Mutating a nanobody against a Nocardia 2'-5' RNA ligase

The target is a 2'-5' RNA ligase from Nocardia, or possibly one domain of it.

Target sequence: MTSSGVFPPPLPHSTANPEAIAHSDWNAFTTVEDLRDHWSVKQWAPGHTGCYWYLTLDDPALRELTADYQHKLTHPALDPVPLDALHLTLTGIGSTTTVTDTQIDNLIPLAQDRLADLRPFDLTCGPLTGSRSAVRLSVSPWDPLLELHQLLVTATAESIPSFAPTAATRCNRFRPHLGIAYNNTDRPAAELIETVAALRNTDPVTVHVARVELVVLRREGHSYRWNTHAVVPIGRLCSALTPPAPPS

Starting nanobody, numbered sequentially along the chain: QVQLVESGGGLVQAGGSLTLSCVASGRIASINAVGWFRQAPGKEREFVAAINFYRGSTNYADSVKGRFTISRDDAKNTVYLQMNSLKPEETAVYYCAASLFLRRLGSPSVYRYWGQGTQVTVSS

Computed backbone of the complex, before any changes:
Amino acid sequence: MTSSGVFPPPLPHSTANPEAIAHSDWNAFTTVEDLRDHWSVKQWAPGHTGCYWYLTLDDPALRELTADYQHKLTHPALDPVPLDALHLTLTGIGSTTTVTDTQIDNLIPLAQDRLADLRPFDLTCGPLTGSRSAVRLSVSPWDPLLELHQLLVTATAESIPSFAPTAATRCNRFRPHLGIAYNNTDRPAAELIETVAALRNTDPVTVHVARVELVVLRREGHSYRWNTHAVVPIGRLCSALTPPAPPS
Amino acid sequence: QVQLVESGGGLVQAGGSLTLSCVASGRIASINAVGWFRQAPGKEREFVAAINFYRGSTNYADSVKGRFTISRDDAKNTVYLQMNSLKPEETAVYYCAASLFLRRLGSPSVYRYWGQGTQVTVSS
């Protein structure tokens, strides 16, 4: 059926070069003929919640950039991502009905051990782009995100027997993305592509990434909300051995 | 891989005040929350207070709300429990504990690391 749309689209020639990544994202978006309703494509049973590995993004400059784009993109068919809910999905883990608290409790120390060997990194966010069901900002470089993704997938697979990596993960086609609005109506893509094309610029925002979160995700209407189950730092820093100092 | 050391316990008159300290060392970047618990002789360990390192939110047992305050000094890797208007029934060994999680912080079972405890004695 989707032979006209290779999805996920071809990967960029470089996973480090911001221009190559932006070009790849744009080419993928401009080949979309029909937008899909995001909320129908990924059907969730009422009351469903799921566990995910997320980057949660709360940088003030990113929130300002996103708010400006959401204002300029105002449209009944677009549901803006709340400014306090900006995120990048590293991987889904599973439904809370199949993944147990004990499995999650065992996963967290393993993830901490695996991420201890990485270093915190910066991401550049922009330019504006899209997908079949969303408006997005490109993110670059991909290299630390791909490494983080793979480490978390491996740790999750070891801890959670019901975990089933997506086809994109199994084929090394994970495509990092930062959504800023979701399309809520099946419609031709040309109008949105033209609008996004007119708004693309080269003034990106850089954010610092020093932790991941394991979250329990829910839908609230046409938005995603979550509770944070654990915060896992990126990097190994352990050196302070200070004697106790009682309060006076 | 995380060590917690309590201090500040001692003898105090009913109605008095004490401040307990919990100094963390080792692999402290992984700590998501710190809680205080207490155990009187012959009783189960009971929750007193917790502080969430992610957002700074605090939780208290109903029996201590308004009298006890939990706080954190990130520069010193120290969590404090300020205890005011102490009652004789609050005589106990007080323990600090660290969790790698942000859920169910009133339950001892979610705390992976525990200090050795500090005695608080409240006399009539």
């Amino acid at each position: 059926m989707t032979s006209s749309g290779v999805f996920p689209p071809p990967l960029p020639h470089s996973t480090a070069n911001p221009e190559a990544i932006a070009h790849s994202d744009w080419n993928a978006f401009t080949t979309v003929e029909d937008l899909r309703d995001h909320w129908s494509v990924k059907q969730w049973a009422p009351g469903h919640t799921g566990c995910y590995w997320y980057l949660t993004l709360d940088d003030p400059a990113l929130r300002e950039l996103t708010a400006d784009y959401q204002h300029k993109l105002t449209h009944p068919a677009l549901d803006p991502v709340p400014l306090d809910a900006l995120h990048l999905t590293l991987t889904g883990i599973g439904s809370t009905t199949t993944v147990t608290d004990t499995q999650i409790d065992n996963l967290i120390p393993l993830a901490q051990d695996r991420l201890a060997d990485l270093r915190p990194f910066d991401l550049t966010c922009g330019p504006l782009t899209g997908s079949r069901s969303a408006v997005r900002l490109s993110v670059s470089p991909w290299d630390p995100l791909l490494e983080l993704h793979q480490l978390l997938v491996t740790a999750t697979a070891e801890s959670i027997p019901s975990f089933a990596p997506t086809a994109a993960t199994r084929c090394n086609r994970f495509r990092p993305h930062l959504g800023i609005a979701y399309n809520n109506t099946d419609r031709p893509a040309a109008e949105l592509i033209e609008t996004v094309a007119a708004l693309r610029n080269t003034d990106p925002v850089t954010v610092h990434v020093a932790r991941v979160e394991l979250v329990v995700l829910r839908r609230e209407g046409h938005s995603y909300r979550w509770n944070t189950h654990a915060v896992v730092p990126i990097g190994r820093l352990c050196s302070a051995l200070t004697p106790p100092a009682p309060p006076s | 891989q995380v060590q917690l050391v309590e201090s500040g316990g001692g003898l105090v008159q009913a109605g008095g005040s004490l401040t307990l300290s919990c100094v963390a060392s080792g692999r402290i970047a992984s700590i998501n929350a710190v809680g205080w618990f207490r155990q009187a002789p012959g009783k189960e360990r009971e929750f007193v207070a917790a502080i969430n390192f992610y957002r700074g939110s605090t939780n208290y047992a109903d029996s201590v709300k308004g009298r006890f305050t939990i706080s954190r000094d990130d520069a010193k890797n120290t969590v404090y429990l300020q205890m005011n208007s102490l009652k004789p029934e609050e005589t106990a060994v007080y323990y600090c504990a660290a969790s790698l999680f942000l859920r169910r912080l009133g339950s001892p079972s979610v705390y992976r690391y525990w200090g050795q405890g500090t005695q608080v004695t409240v006399s009539s």

Nothing here is measured in a lab: every structure and every effect on binding is a computational prediction.

Once the binder's Asn32 is changed to Ile and its Tyr54 to Asn, the predicted interaction with the target is badly undermined. In the parent sequence, Asn32 in CDR1 rests against the target's Val231 and hydrogen bonds to its backbone. Tyr54 in CDR2 lies across the target's Arg211, Glu213 and Val231, hydrogen bonding to Glu213. The mutant has no reliable modelled position on the target. An Ile side chain cannot hydrogen bond and Asn lacks the ring's reach, so either mutation could be responsible.

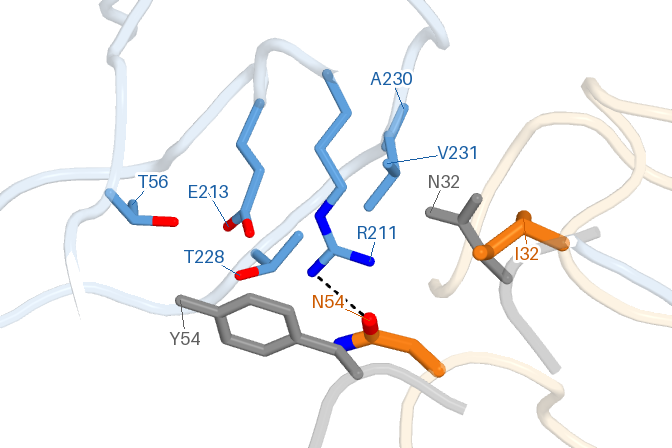
Asn32 to Ile and Tyr54 to Asn near the target's Arg211, Glu213 and Val231, with old side chains in gray, new ones in orange and target residues in blue. In every panel, a dashed line is a polar contact in that particular model; a bond that most other predictions lack is treated as absent in the text.

Were the binder to take on Arg103 to Phe, the predicted result would be a severe loss of binding. This CDR3 arginine touches the target's Asp101, forms a salt bridge with Asp105, and both leans on and hydrogen bonds to His229. Phe offers bulk without charge or hydrogen bond donors, which probably suits this acidic patch poorly.

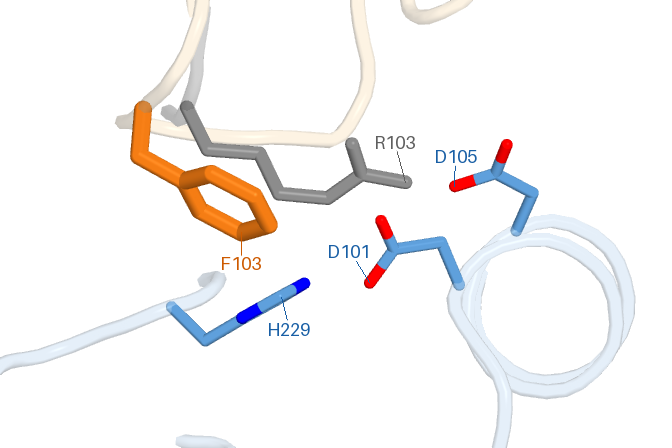
Arg103 to Phe, with the target's Asp101, Asp105 and His229.

Phe101 to Tyr together with Arg103 to Thr appears, in the prediction, to impair binding greatly. The binder's Phe101 normally sits against Asp105 and Ile108 on a target helix. Tyr adds a hydroxyl there, while Thr gives up arginine's salt bridge. The complex becomes too uncertain to show new contacts, and this mutant cannot separate the two effects.

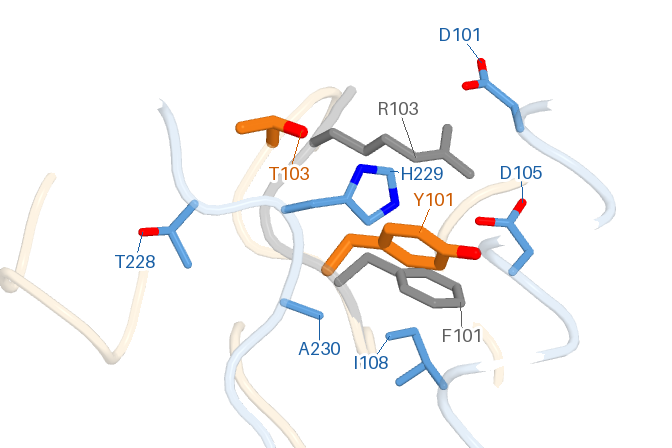
Phe101 to Tyr and Arg103 to Thr, overlaid on the parent's pose near the target's Asp105, Ile108 and His229.

The Arg103 to Ser variant is predicted to bind far less avidly than the parent sequence. Ser can hydrogen bond, but it is short and neutral, and unlikely to span the target's Asp105 and His229. With both a large ring and a small polar group faring badly, arginine's combination of length and positive charge seems to be what counts.

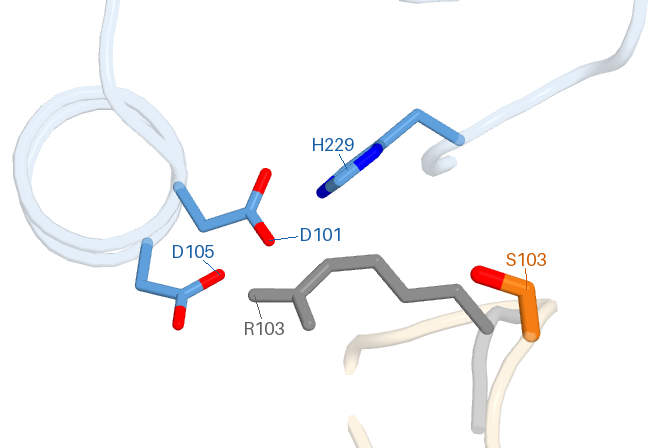
Arg103 to Ser, overlaid on the parent's pose beside the target's Asp101, Asp105 and His229.

Once CDR1 carries Ser30 to Arg and Asn32 to Asp, the computed interaction is greatly weakened. Ser30 only grazes the target's Gln112 and Pro233, and Arg may be too large for that spot. Asp keeps the shape of Asn but loses the amide that can donate a hydrogen bond to the target's Val231 backbone. Both explanations are plausible, and neither is tested alone.

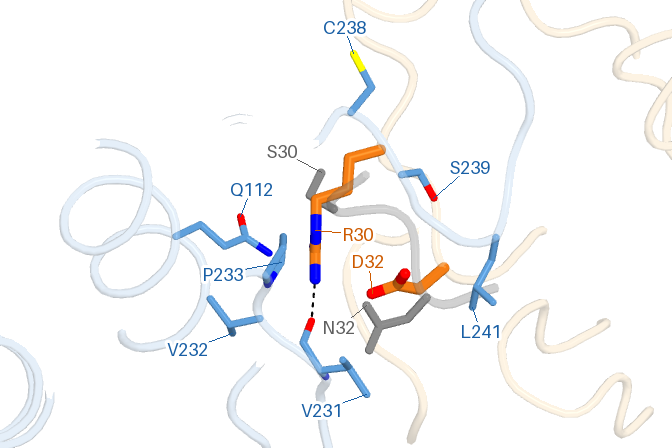
Ser30 to Arg and Asn32 to Asp, with the target's Gln112, Val231 and Pro233.

Were CDR3 to take on Leu100 to Trp and Leu102 to Ser, a large loss of binding would be expected. Leu100 rests on the target's Pro109. Leu102 lies against the target's Thr228 and makes a backbone-to-backbone hydrogen bond with His229. No dependable arrangement emerges for the mutant. Trp may crowd the helix, or Ser may remove the nonpolar contact that steadies the backbone pairing.

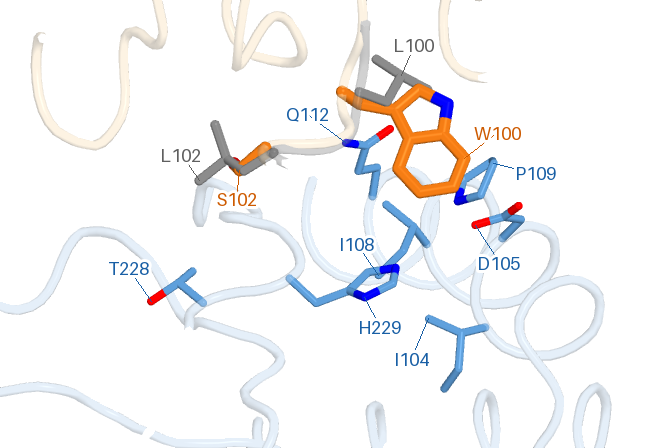
Leu100 to Trp and Leu102 to Ser, overlaid on the parent's pose near the target's Pro109, Thr228 and His229.

Phe101 to Tyr on its own appears to impair predicted binding severely. The only addition is a hydroxyl on the ring that meets the target's Asp105 and Ile108, yet the binder no longer settles convincingly. The site may be too tight for a longer side chain, or may bury the hydroxyl without a partner. The earlier pairing with Thr103 therefore says little about Thr itself.

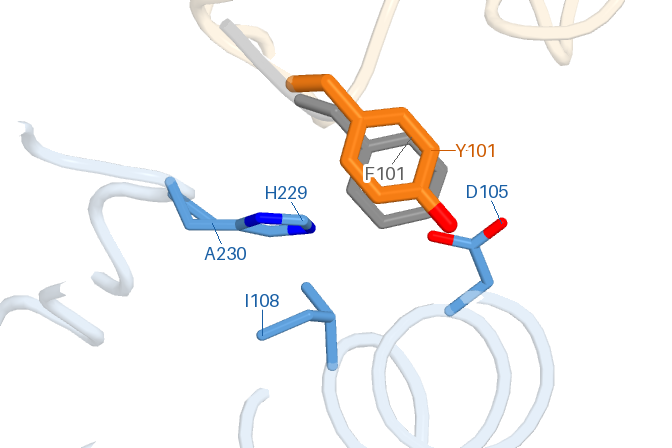
Phe101 to Tyr, overlaid on the parent's pose beside the target's Asp105 and Ile108.

The variant with Asn32 to Trp and Tyr54 to Asn is expected to bind much less avidly than the parent sequence. It replaces the small amide at the target's Val231 with a bulky ring, and again removes the tyrosine that reaches Glu213. Because this mutant shares Asn54 with the first, that mutation could explain both results, whatever sits at position 32.

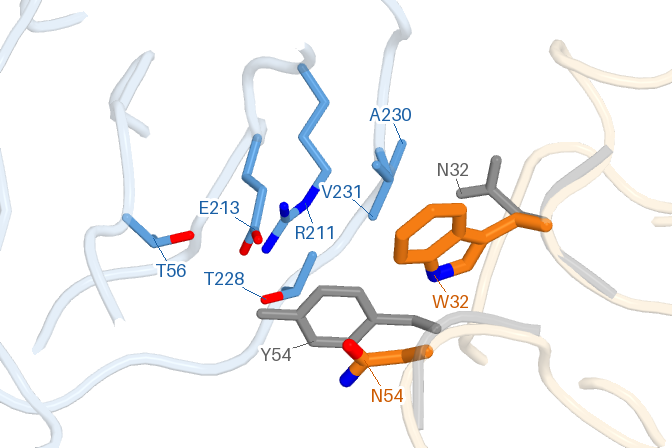
Asn32 to Trp and Tyr54 to Asn, overlaid on the parent's pose near the target's Arg211, Glu213 and Val231.

Once the binder has Ser30 to Val and Leu100 to Glu, the modelled interaction is sharply undermined. Val brings a branched side chain to the light contact with the target's Gln112 and Pro233. Glu puts a charge where leucine covers the target's nonpolar Pro109. Either could be unwelcome, but the mutant's placement is too doubtful to tell.

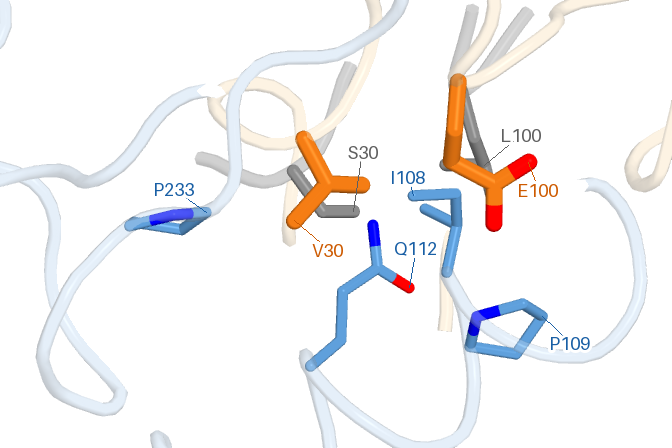
Ser30 to Val and Leu100 to Glu, with the target's Pro109, Gln112 and Pro233.

Were the binder to take on Ser30 to Gly, the predicted result would be a large improvement in binding. Where serine merely brushes the target, glycine hydrogen bonds to the target's Gln112 through its own backbone. The whole binder shifts: its Ile28 gains contact with the target's Ala240, Tyr54 with Thr228, and framework Asn77 with Leu241, while Arg103 stops resting on the target's Asp101. Dropping the side chain probably lets CDR1 come closer or bend in a way serine resists. This mutant becomes the parent sequence.

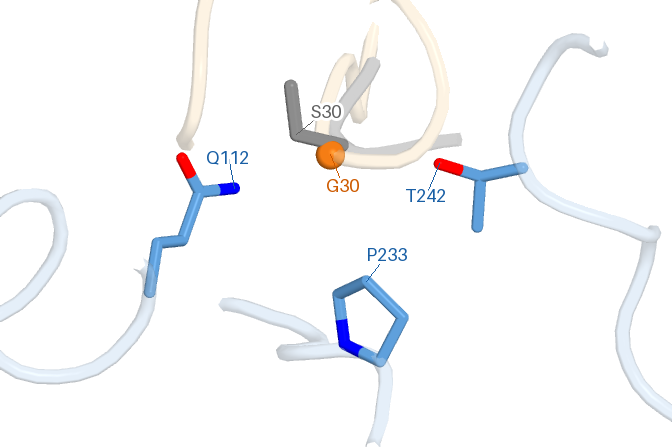
Ser30 to Gly, with the target's Gln112, Pro233 and Thr242.

Leu100 to His combined with Phe101 to His appears to impair computed binding heavily. In the new parent, Leu100 covers the target's Pro109 and Gln112, and Phe101 still meets Asp105 and Ile108. Histidines make both positions more polar, and no trustworthy complex results. This helix face seems to prefer greasy partners, though the cost cannot be divided between the mutations.

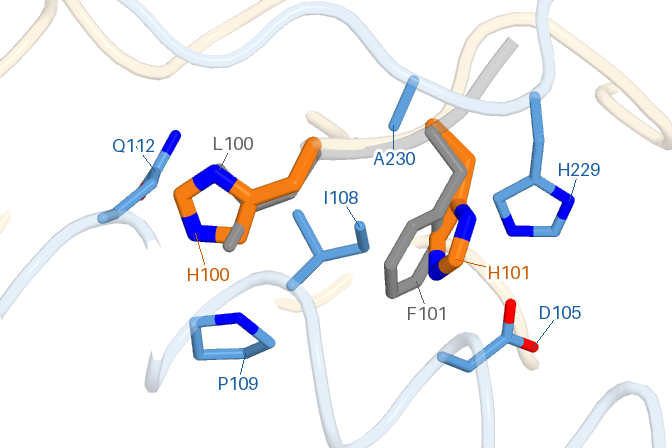
Leu100 to His and Phe101 to His, overlaid on the parent's pose near the target's Asp105, Ile108, Pro109 and Gln112.

The variant with Arg55 to Lys and Phe101 to Leu is predicted to bind more avidly than the parent sequence. In CDR2, Arg55 rests on the target's Ala245, whereas Lys55 only skims Pro246. Leu101 keeps phenylalanine's contacts with the target's Asp105 and Ile108, so an aromatic ring is apparently unnecessary there. A smaller nonpolar side chain may fit more comfortably, but the contacts do not explain the gain, and neither mutation can claim it alone. Both are carried into the parent sequence.

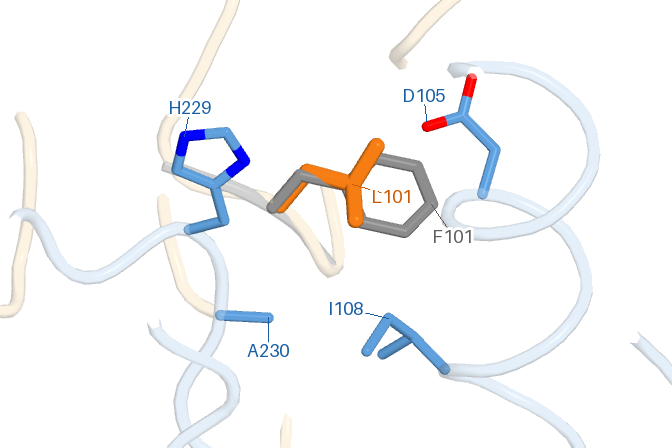
Phe101 to Leu, with the target's Asp105, Ile108, His229 and Ala230.

Once Gly30 is changed to Tyr, the predicted interaction is drastically weakened. Glycine's backbone hydrogen bonds to the target's Gln112, and with Tyr the binder has no well-defined placement. A large ring presumably blocks that close approach, consistent with glycine outperforming even serine.

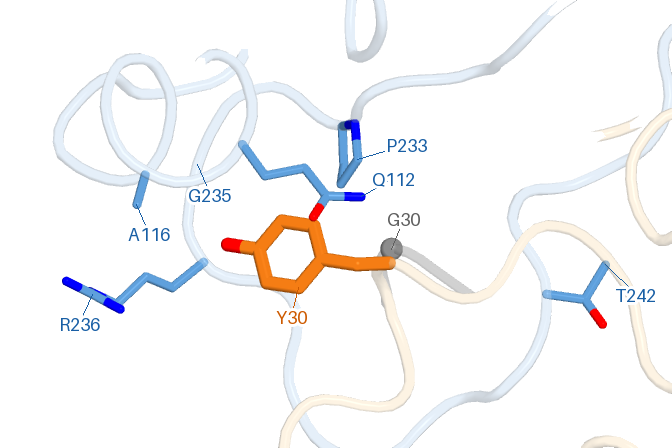
Gly30 to Tyr, with the target's Gln112, Ala116, Pro233 and Thr242.

Were the binder to take on Phe53 to Tyr, essentially no change in binding would be expected. Phe53 in CDR2 touches Leu241 in the target's C-terminal loop, while Tyr53 finds no lasting partner. The binder's Ile28 also loses touch with the target's Ser239, Ala240 and Leu241. These loop contacts may therefore contribute little. The parent sequence keeps Phe53.

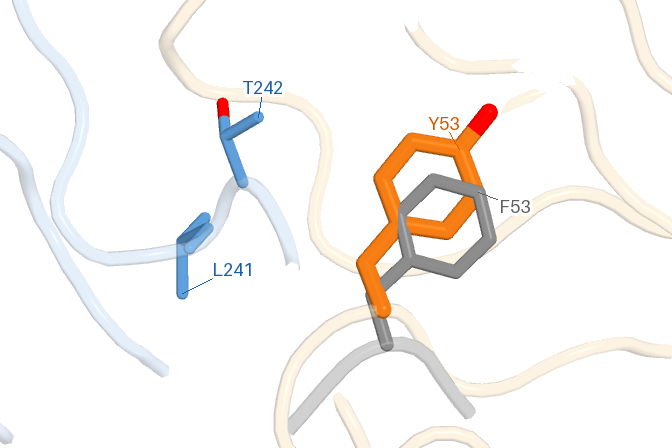
Phe53 to Tyr, with the target's Leu241 and Thr242.

The best design overall carries Ser30 to Gly, Arg55 to Lys and Phe101 to Leu. It has a confidently modelled interface and is predicted to bind far better than the starting nanobody.

Final sequence: QVQLVESGGGLVQAGGSLTLSCVASGRIAGINAVGWFRQAPGKEREFVAAINFYKGSTNYADSVKGRFTISRDDAKNTVYLQMNSLKPEETAVYYCAASLLLRRLGSPSVYRYWGQGTQVTVSS

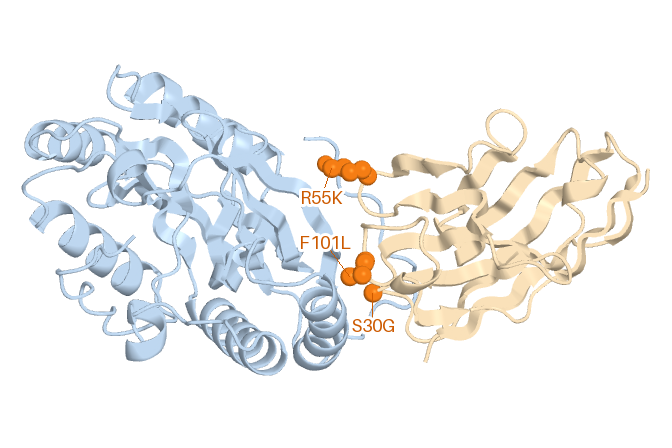
The final complex, with the target in pale blue, the binder in pale orange and the side chains that differ from the start as orange spheres.

For this target, the predictions favor a CDR3 that combines positive charge with nonpolar packing. In the final model, the binder's Arg103 pairs with the target's Asp101 and hydrogen bonds to His229, while the untested Arg104 pairs with Asp101 and Asp105. Neutral replacements at 103 are best avoided. Binder position 101 suits Leu or Phe against the target's Ile108, but not Tyr. Leu100 on the target's Pro109 and Leu102 along Thr228 to Ala230 look worth keeping, although they are only changed in double mutants.

In CDR1, the predictions favor Gly30, with its backbone against the target's Gln112, and disfavor bulk there. They also support keeping the binder's Asn32 at the target's Val231 and Tyr54 at Glu213, again on evidence from paired mutations. Contacts with the target's C-terminal loop seem more negotiable, with binder position 53 accepting either Phe or Tyr.